Nanobody substitutions against a UspA domain-containing protein

The target is a UspA domain-containing protein from Eubacteriales, possibly one domain of it: MNQPSVVVCVTDQQSCVRLIHEGSRISVENSLPLYVLSVVPLKVAPRSCGEALEYLFSASREAGAEMTVFYHCDVLSTALSFIHKRNAAHVVLGQGSTADSSFIKGMMEGCGASIHVVDKNGSKTDYPTSARLDYNRGA

The starting nanobody, numbered sequentially along its chain, is: EVQLQASGGGLVQAGGSLRLSCAASRSTSILFLMGWYRQAPGKQRELVASILRNGFAYYPDSVKGRFAISRDNAENTVYLQMNSLKPEDTAVYYCNTDTTDFRSFWGQGTQVTVSS

Predicted structure:
Amino acid sequence: MNQPSVVVCVTDQQSCVRLIHEGSRISVENSLPLYVLSVVPLKVAPRSCGEALEYLFSASREAGAEMTVFYHCDVLSTALSFIHKRNAAHVVLGQGSTADSSFIKGMMEGCGASIHVVDKNGSKTDYPTSARLDYNRGA
Amino acid sequence: EVQLQASGGGLVQAGGSLRLSCAASRSTSILFLMGWYRQAPGKQRELVASILRNGFAYYPDSVKGRFAISRDNAENTVYLQMNSLKPEDTAVYYCNTDTTDFRSFWGQGTQVTVSS
Repeated sequence: MNQPSVVVCVTDQQSCVRLIHEGSRISVENSLPLYVLSVVPLKVAPRSCGEALEYLFSASREAGAEMTVFYHCDVLSTALSFIHKRNAAHVVLGQGSTADSSFIKGMMEGCGASIHVVDKNGSKTDYPTSARLDYNRGA
Repeated sequence: EVQLQASGGGLVQAGGSLRLSCAASRSTSILFLMGWYRQAPGKQRELVASILRNGFAYYPDSVKGRFAISRDNAENTVYLQMNSLKPEDTAVYYCNTDTTDFRSFWGQGTQVTVSS
């Protein structure tokens, strides 16, 4: 069984640096390794992924995180597979421009980690494992 | 606690240049990232430039090639060099930082006005 971890899910947007920084906070507070994940849909033009991803790679290095990028048509399935492989105890997601509500709902239903959602204004909503079990059964 | 003081704004003709300064009350080594944002009347605040502690900078397309962000760690100051200014760049400019202890601070705005 792999050591528990923190996984931050980002898109190719500079604003995701706030997600990486929140993941770093959780990593430091819980003494857990930090991973940053981007799953780029195959239908996205590759050149649109360049500059913001480079910035996020640099931010990940500053935060002591390993960043991984996949190109795949099934974004949620790929993200969940990575999260399970890394034994994530915490997952950080963006709301609005960084991630949509169907992706957040899929993460809530598909993994047992505590979910931390950061919106476009920097406001945080935390879904600990016990609350998510009730949420998933009621949904 | 970090206090940020932005200065260097003013009135300039289109095609001109300005240099904004953001002086931090603490060592820049505790500033994980610094950013410049701007807000024109009736518009949302938008990113203009950001720079990580390690010096890696990001610019949106609207200013890329015209603006340059830099940092002077000896003076605890971050600069925004603005060249080839356009009337569309007219806004209040704010600096912002996120610290390595996970707090966020904003400076007071400085007005930039570009006349045609």

Every structure here is a model, and every gain, loss or lack of change in binding is estimated by computation rather than measured.

The first mutant, S50M in CDR2, is predicted to bind far more weakly than the starting design, which is the initial incumbent. The binder's S50 forms hydrogen bonds with target Q14 and Y55, whereas methionine only rests against Y55. A small hydroxyl appears to suit this spot better than a long side chain that cannot replace those bonds.

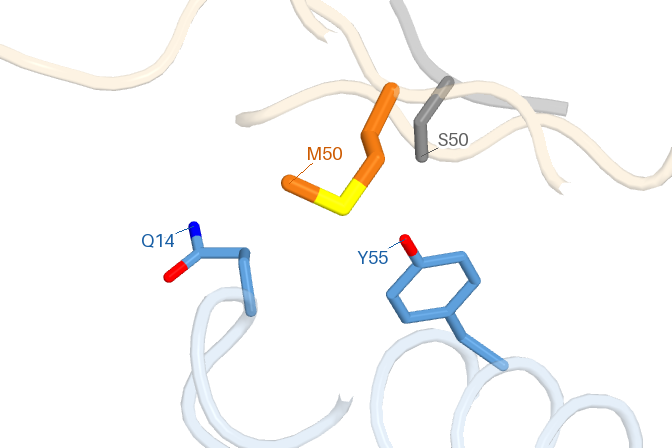
S50M beside target Q14 and Y55, with the old side chain gray, the new one orange and target residues blue. In every panel, a dashed line is a polar contact in that particular model; only those that persist from model to model count as bonds in the text.

With L33I in CDR1 and T100R in CDR3, predicted affinity falls sharply. In the incumbent, L33 lies against target V17 and T100 only grazes target H21. The mutant cannot be placed reliably on the target, so its contacts are unknown, and either the branching of isoleucine or the bulk and charge of arginine could be responsible.

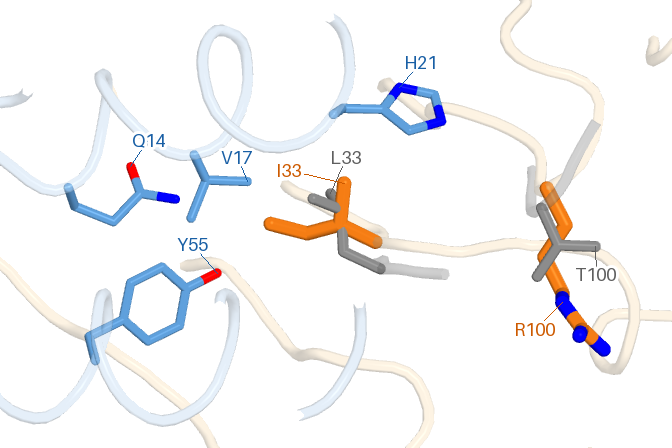
L33I and T100R, with target Q14, V17, H21 and Y55.

Combining S50Q and L52G in CDR2 is predicted to destabilize the complex severely. Glutamine can form hydrogen bonds but is much longer than serine, while glycine removes the side chain with which L52 covers target Y55, S58 and A59. Crowding at one site and a cavity at the other are both plausible, though no dependable binding geometry emerges to show either.

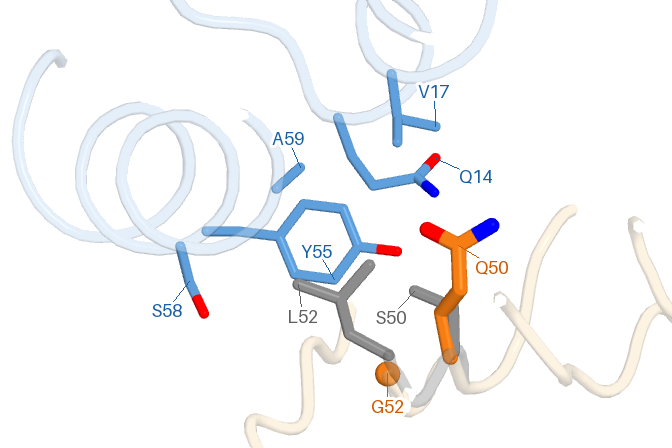
S50Q and L52G laid onto the incumbent's pose, with target Q14, V17, Y55, S58 and A59.

R53L, also in CDR2, gives a much poorer predicted binder. The incumbent's R53 forms a salt bridge with target E62, and leucine offers that carboxylate neither a charge nor a polar side chain. This may be the cost, but the mutant's position on the target is too uncertain to tell.

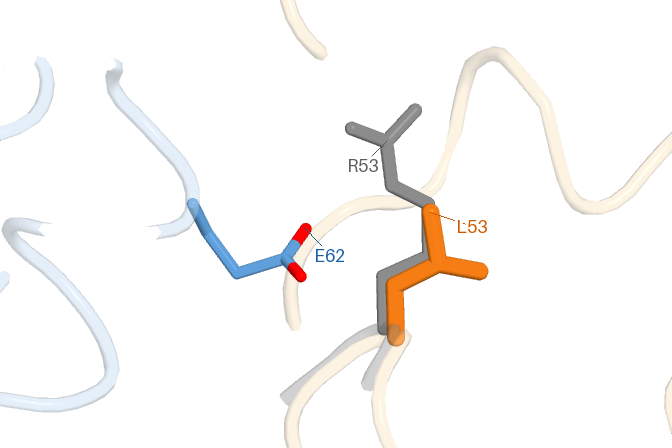
R53L laid onto the incumbent's pose, with target E62.

The CDR2 pair S50L and F56V is predicted to diminish binding greatly. Leucine lacks the hydroxyl that bonds to target Q14 and Y55, and valine is much smaller than the F56 ring, which lies across target E54, Y55 and S58. The modelled arrangement is unreliable and the effects cannot be separated, although the result agrees with S50M.

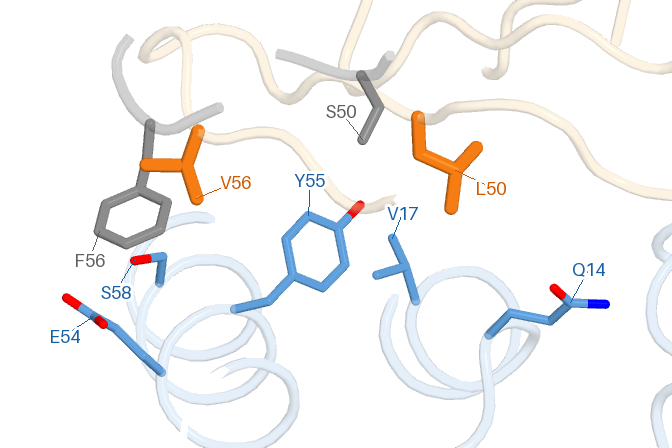
S50L and F56V, with target Q14, V17, E54, Y55 and S58.

For R53N, predicted affinity again falls steeply. Asparagine is polar, but it is neutral and too short to reproduce arginine's salt bridge with target E62, and the model finds no convincing placement. Together with R53L, this suggests that polarity alone is insufficient here and that arginine's length or charge matters.

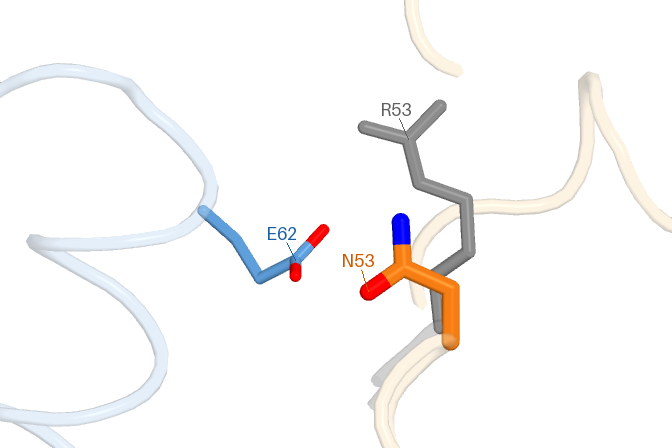
R53N laid onto the incumbent's pose, with target E62.

A mutant carrying F32Y in CDR1 and N54K in CDR2 is predicted to bind much more weakly. The binder's F32 touches target H21 and E62, while its N54 lies against E62 and forms hydrogen bonds with it and with target S58. Lysine might seem a natural partner for the glutamate, but the complex is too poorly defined to show whether the lysine or the added tyrosine hydroxyl causes trouble.

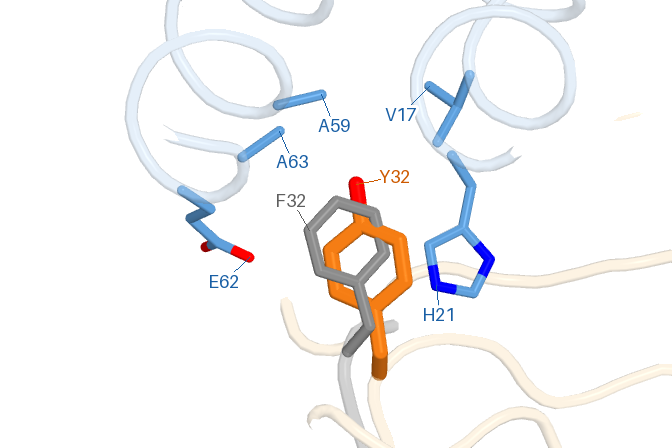
F32Y, with target V17, H21, A59, E62 and A63.

F56L together with T100G makes a far poorer predicted binder. Leucine replaces the flat ring over target E54, Y55 and S58, and glycine may loosen CDR3 at a position that hardly reaches target H21. No trustworthy structure results, and this pair alone cannot apportion the loss.

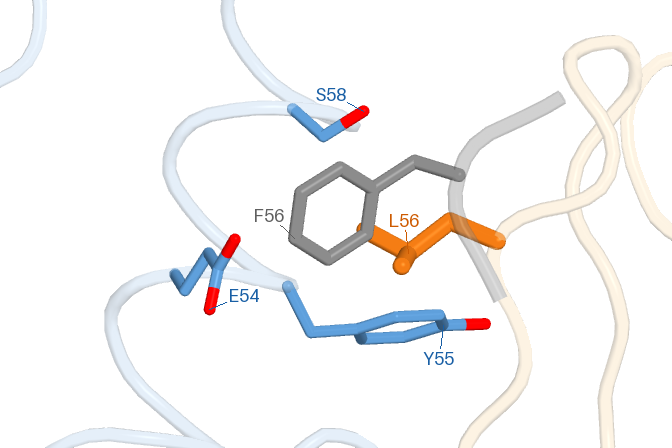
F56L, with target E54, Y55 and S58.

Y58T in CDR2 with F102L in CDR3 is predicted to destabilize the complex strongly. The binder's Y58 spans target Q14, E51, A52 and Y55, and its F102 sits against target H21, S24 and R25. Both replacements are smaller and non-aromatic, so lost surface contact is a reasonable guess, but the mutant has no well-defined orientation in which to check it.

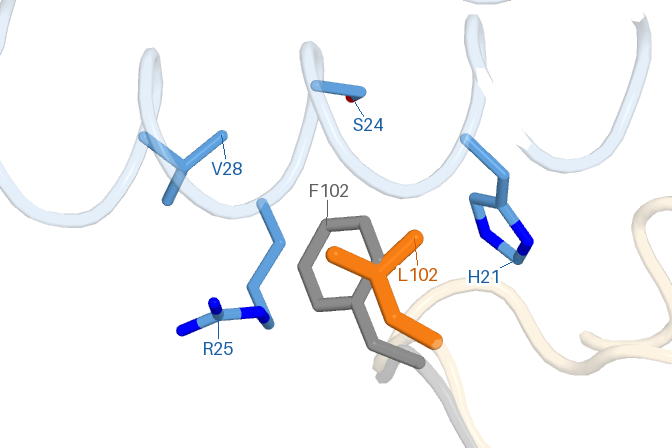
F102L laid onto the incumbent's pose, with target H21, S24, R25 and V28.

On its own, F56L is predicted to diminish binding substantially. Leucine keeps contact with target Y55 but no longer reaches target E54 or S58. The binder's S50 also loses its hydrogen bond to target Q14, and its N54 loses both its bond and its close contact with target E62, while its D98 gains a hydrogen bond to target H21. The ring thus seems to help seat the rest of CDR2. F56L is enough for a large loss without T100G, and the starting design remains the incumbent.

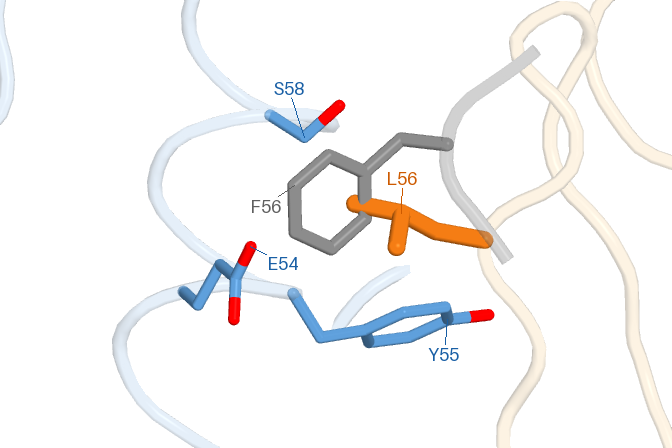
F56L as a single substitution, with target E54, Y55 and S58.

L33D in CDR1 is predicted to bind more tightly and becomes the incumbent. Where leucine lay against target V17, aspartate only brushes target Q14, V17, H21 and Y55. The contacts with target E62 also shift: the binder's F32 no longer touches it, and the R53 salt bridge and N54 hydrogen bond give way to hydrogen bonds involving the backbone. These changes do not clearly explain the gain, though a short polar residue may let the loops settle more comfortably. They do indicate that the salt bridge is dispensable in this setting, so it may not be the whole explanation for R53L and R53N.

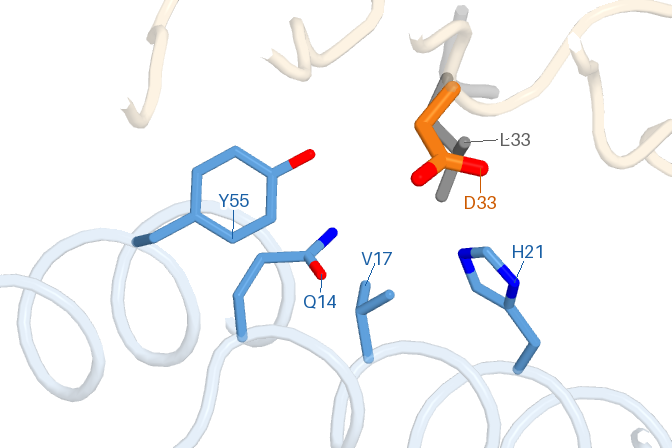
L33D, with target Q14, V17, H21 and Y55.

Adding L52F and F102M to the new incumbent makes predicted affinity fall a long way. Phenylalanine may crowd the space that leucine fills against target Y55, S58 and A59, and methionine gives up the ring beside target H21, S24 and R25. The mutant is not placed with any certainty, and neither substitution can be singled out.

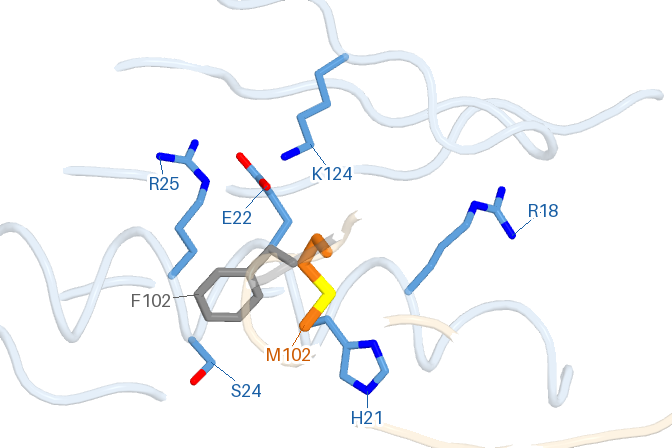
F102M laid onto the incumbent's pose, with target R18, H21, E22, S24, R25 and K124.

N54H yields a poorer predicted binder. Histidine preserves the close contact and backbone hydrogen bond with target E62 but drops asparagine's hydrogen bond to target S58. Leaving that serine without a replacement partner is a likely reason for the decline.

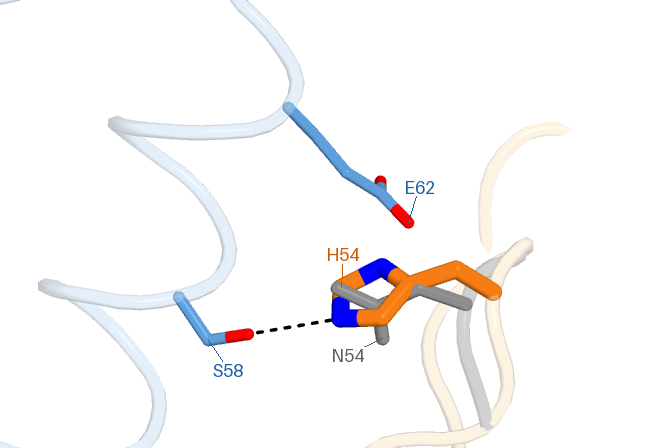
N54H, with target S58 and E62.

F102Y leaves predicted affinity essentially unchanged. Tyrosine keeps the ring's contacts with target H21, S24 and R25 and adds a hydrogen bond to S24. That bond may do little more than repay the hydroxyl's lost interactions with water. The incumbent keeps F102.

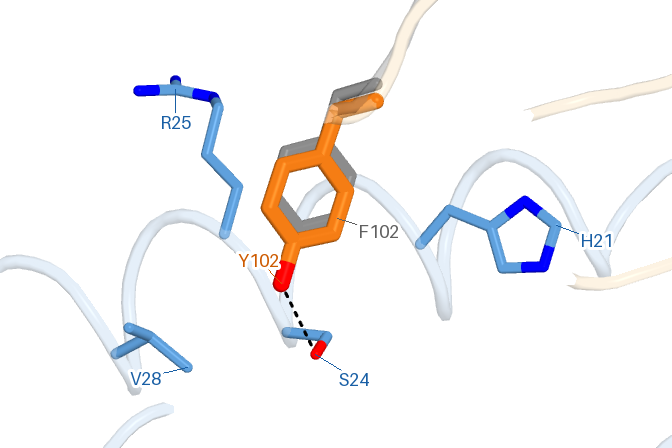
F102Y, with target H21, S24, R25 and V28.

L52H is predicted to bind far more weakly. It puts a rigid, polar ring where leucine meets target Y55, S58 and A59, and the model no longer settles on a credible complex. This single substitution suggests that the site prefers leucine's shape and nonpolar surface, which also fits the paired mutants containing glycine or phenylalanine there.

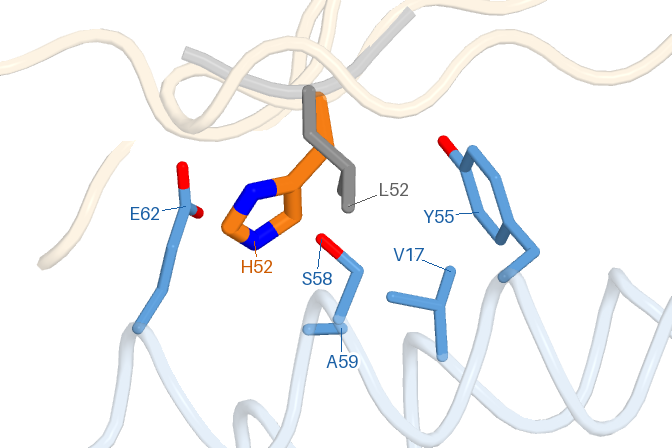
L52H laid onto the incumbent's pose, with target V17, Y55, S58, A59 and E62.

The combination of F56I and F102R is predicted to diminish binding severely. Isoleucine removes the ring over target E54, Y55 and S58, as leucine did, and arginine brings a positive charge to a position next to target R25. Either could be harmful, but the new contacts cannot be modelled reliably.

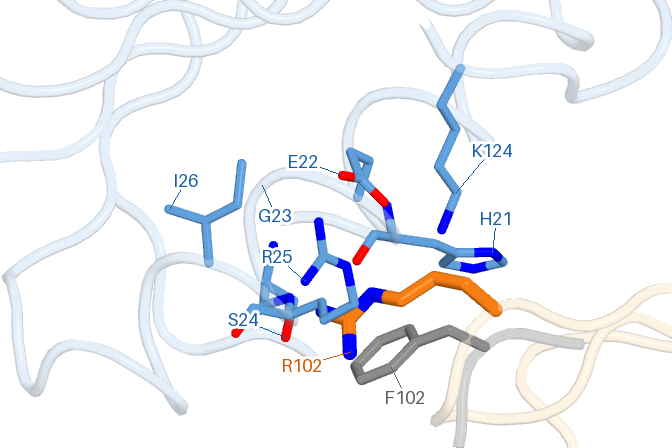
F102R laid onto the incumbent's pose, with target residues including H21, E22, S24, R25 and K124.

With S50Y and R53Y, the mutant is a much poorer predicted binder. Tyrosine has a hydroxyl, but holds it much farther out than the serine that bonds to target Q14 and Y55. The other tyrosine replaces an arginine that has a backbone hydrogen bond with target E62. The binding geometry is unresolved and the blame cannot be divided, though both positions have also fared badly when changed singly.

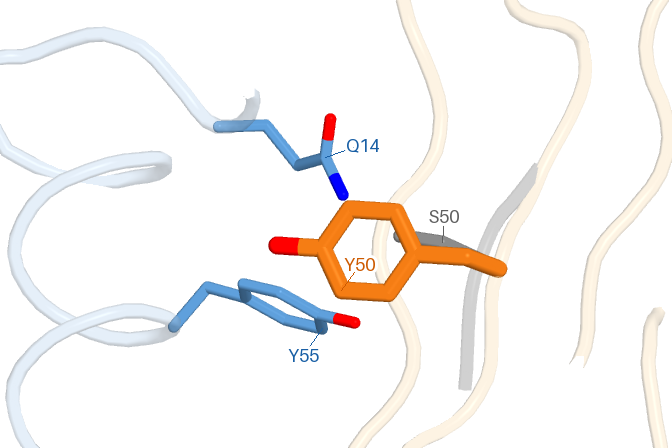
S50Y laid onto the incumbent's pose, with target Q14 and Y55.

N54R together with F56H is predicted to stabilize the complex, and this mutant becomes the incumbent. The binder's R54 keeps the close contact and backbone hydrogen bond with target E62, but gives up the bond to target S58 and brings its charge near the similarly charged target R61. The binder's H56 covers target E54, Y55 and S58 as phenylalanine did, and forms its own hydrogen bond to S58. Elsewhere, L52 now reaches target E62 and F102 loses contact with target H21. One reading, consistent with N54H and F56L, is that position 56 retains a flat ring while taking over the bond to the serine. Neither substitution is tested alone, so the gain belongs to the pair.

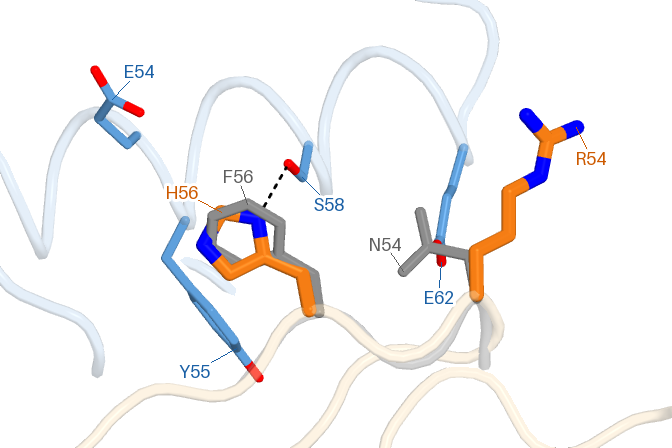
N54R and F56H, with target E54, Y55, S58 and E62.

The best design overall carries L33D, N54R and F56H. It has a confidently modelled interface and is predicted to bind far more tightly than the starting nanobody.

Its sequence is: EVQLQASGGGLVQAGGSLRLSCAASRSTSILFDMGWYRQAPGKQRELVASILRRGHAYYPDSVKGRFAISRDNAENTVYLQMNSLKPEDTAVYYCNTDTTDFRSFWGQGTQVTVSS

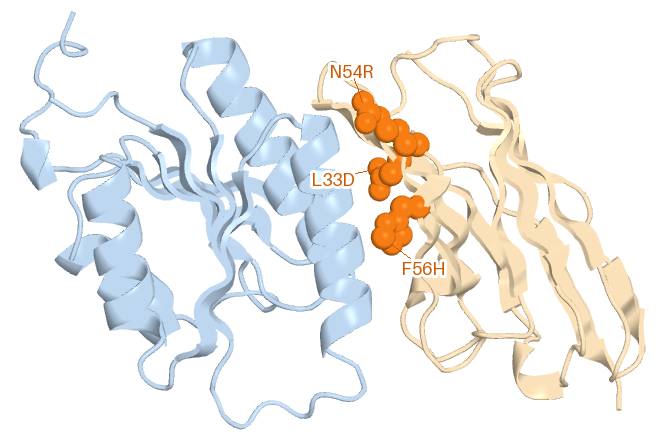
The whole final complex, with the target pale blue, the binder pale orange and the side chains that differ from the start as orange spheres.

On this helical face of the target, the predictions favor an interface carried mainly by CDR2. They favor a small hydroxyl at binder position 50 for target Q14 and Y55, leucine at 52 against target Y55, S58, A59 and E62, and arginine at 53 beside E62, even without a salt bridge. Position 56 does best with a flat ring over target E54, Y55 and S58, and S58 appears to want a hydrogen-bond partner, supplied either by N54 or by H56 in combination with R54. In CDR1, aspartate is preferred to leucine at 33, for reasons the contacts leave open.

Around this core, binder position 102 takes phenylalanine or tyrosine about equally well against target S24 and R25. The binder's Y58 spans target Q14, E51, A52 and Y55, and its F32 and D98 meet target H21, while framework L47 touches Q14 and K64 forms a salt bridge with E51. None of these five is varied alone, so the case for keeping them rests mostly on their modelled contacts.

The predictions argue against larger side chains at binder position 50, histidine at 52, leucine or asparagine at 53, histidine alone at 54, and aliphatic residues at 56. Non-aromatic residues at 102 also look risky, though they appear only in double mutants. Overall, the predictions favor preserving the close fit around target Y55 and S58 over adding a hydrogen bond for its own sake.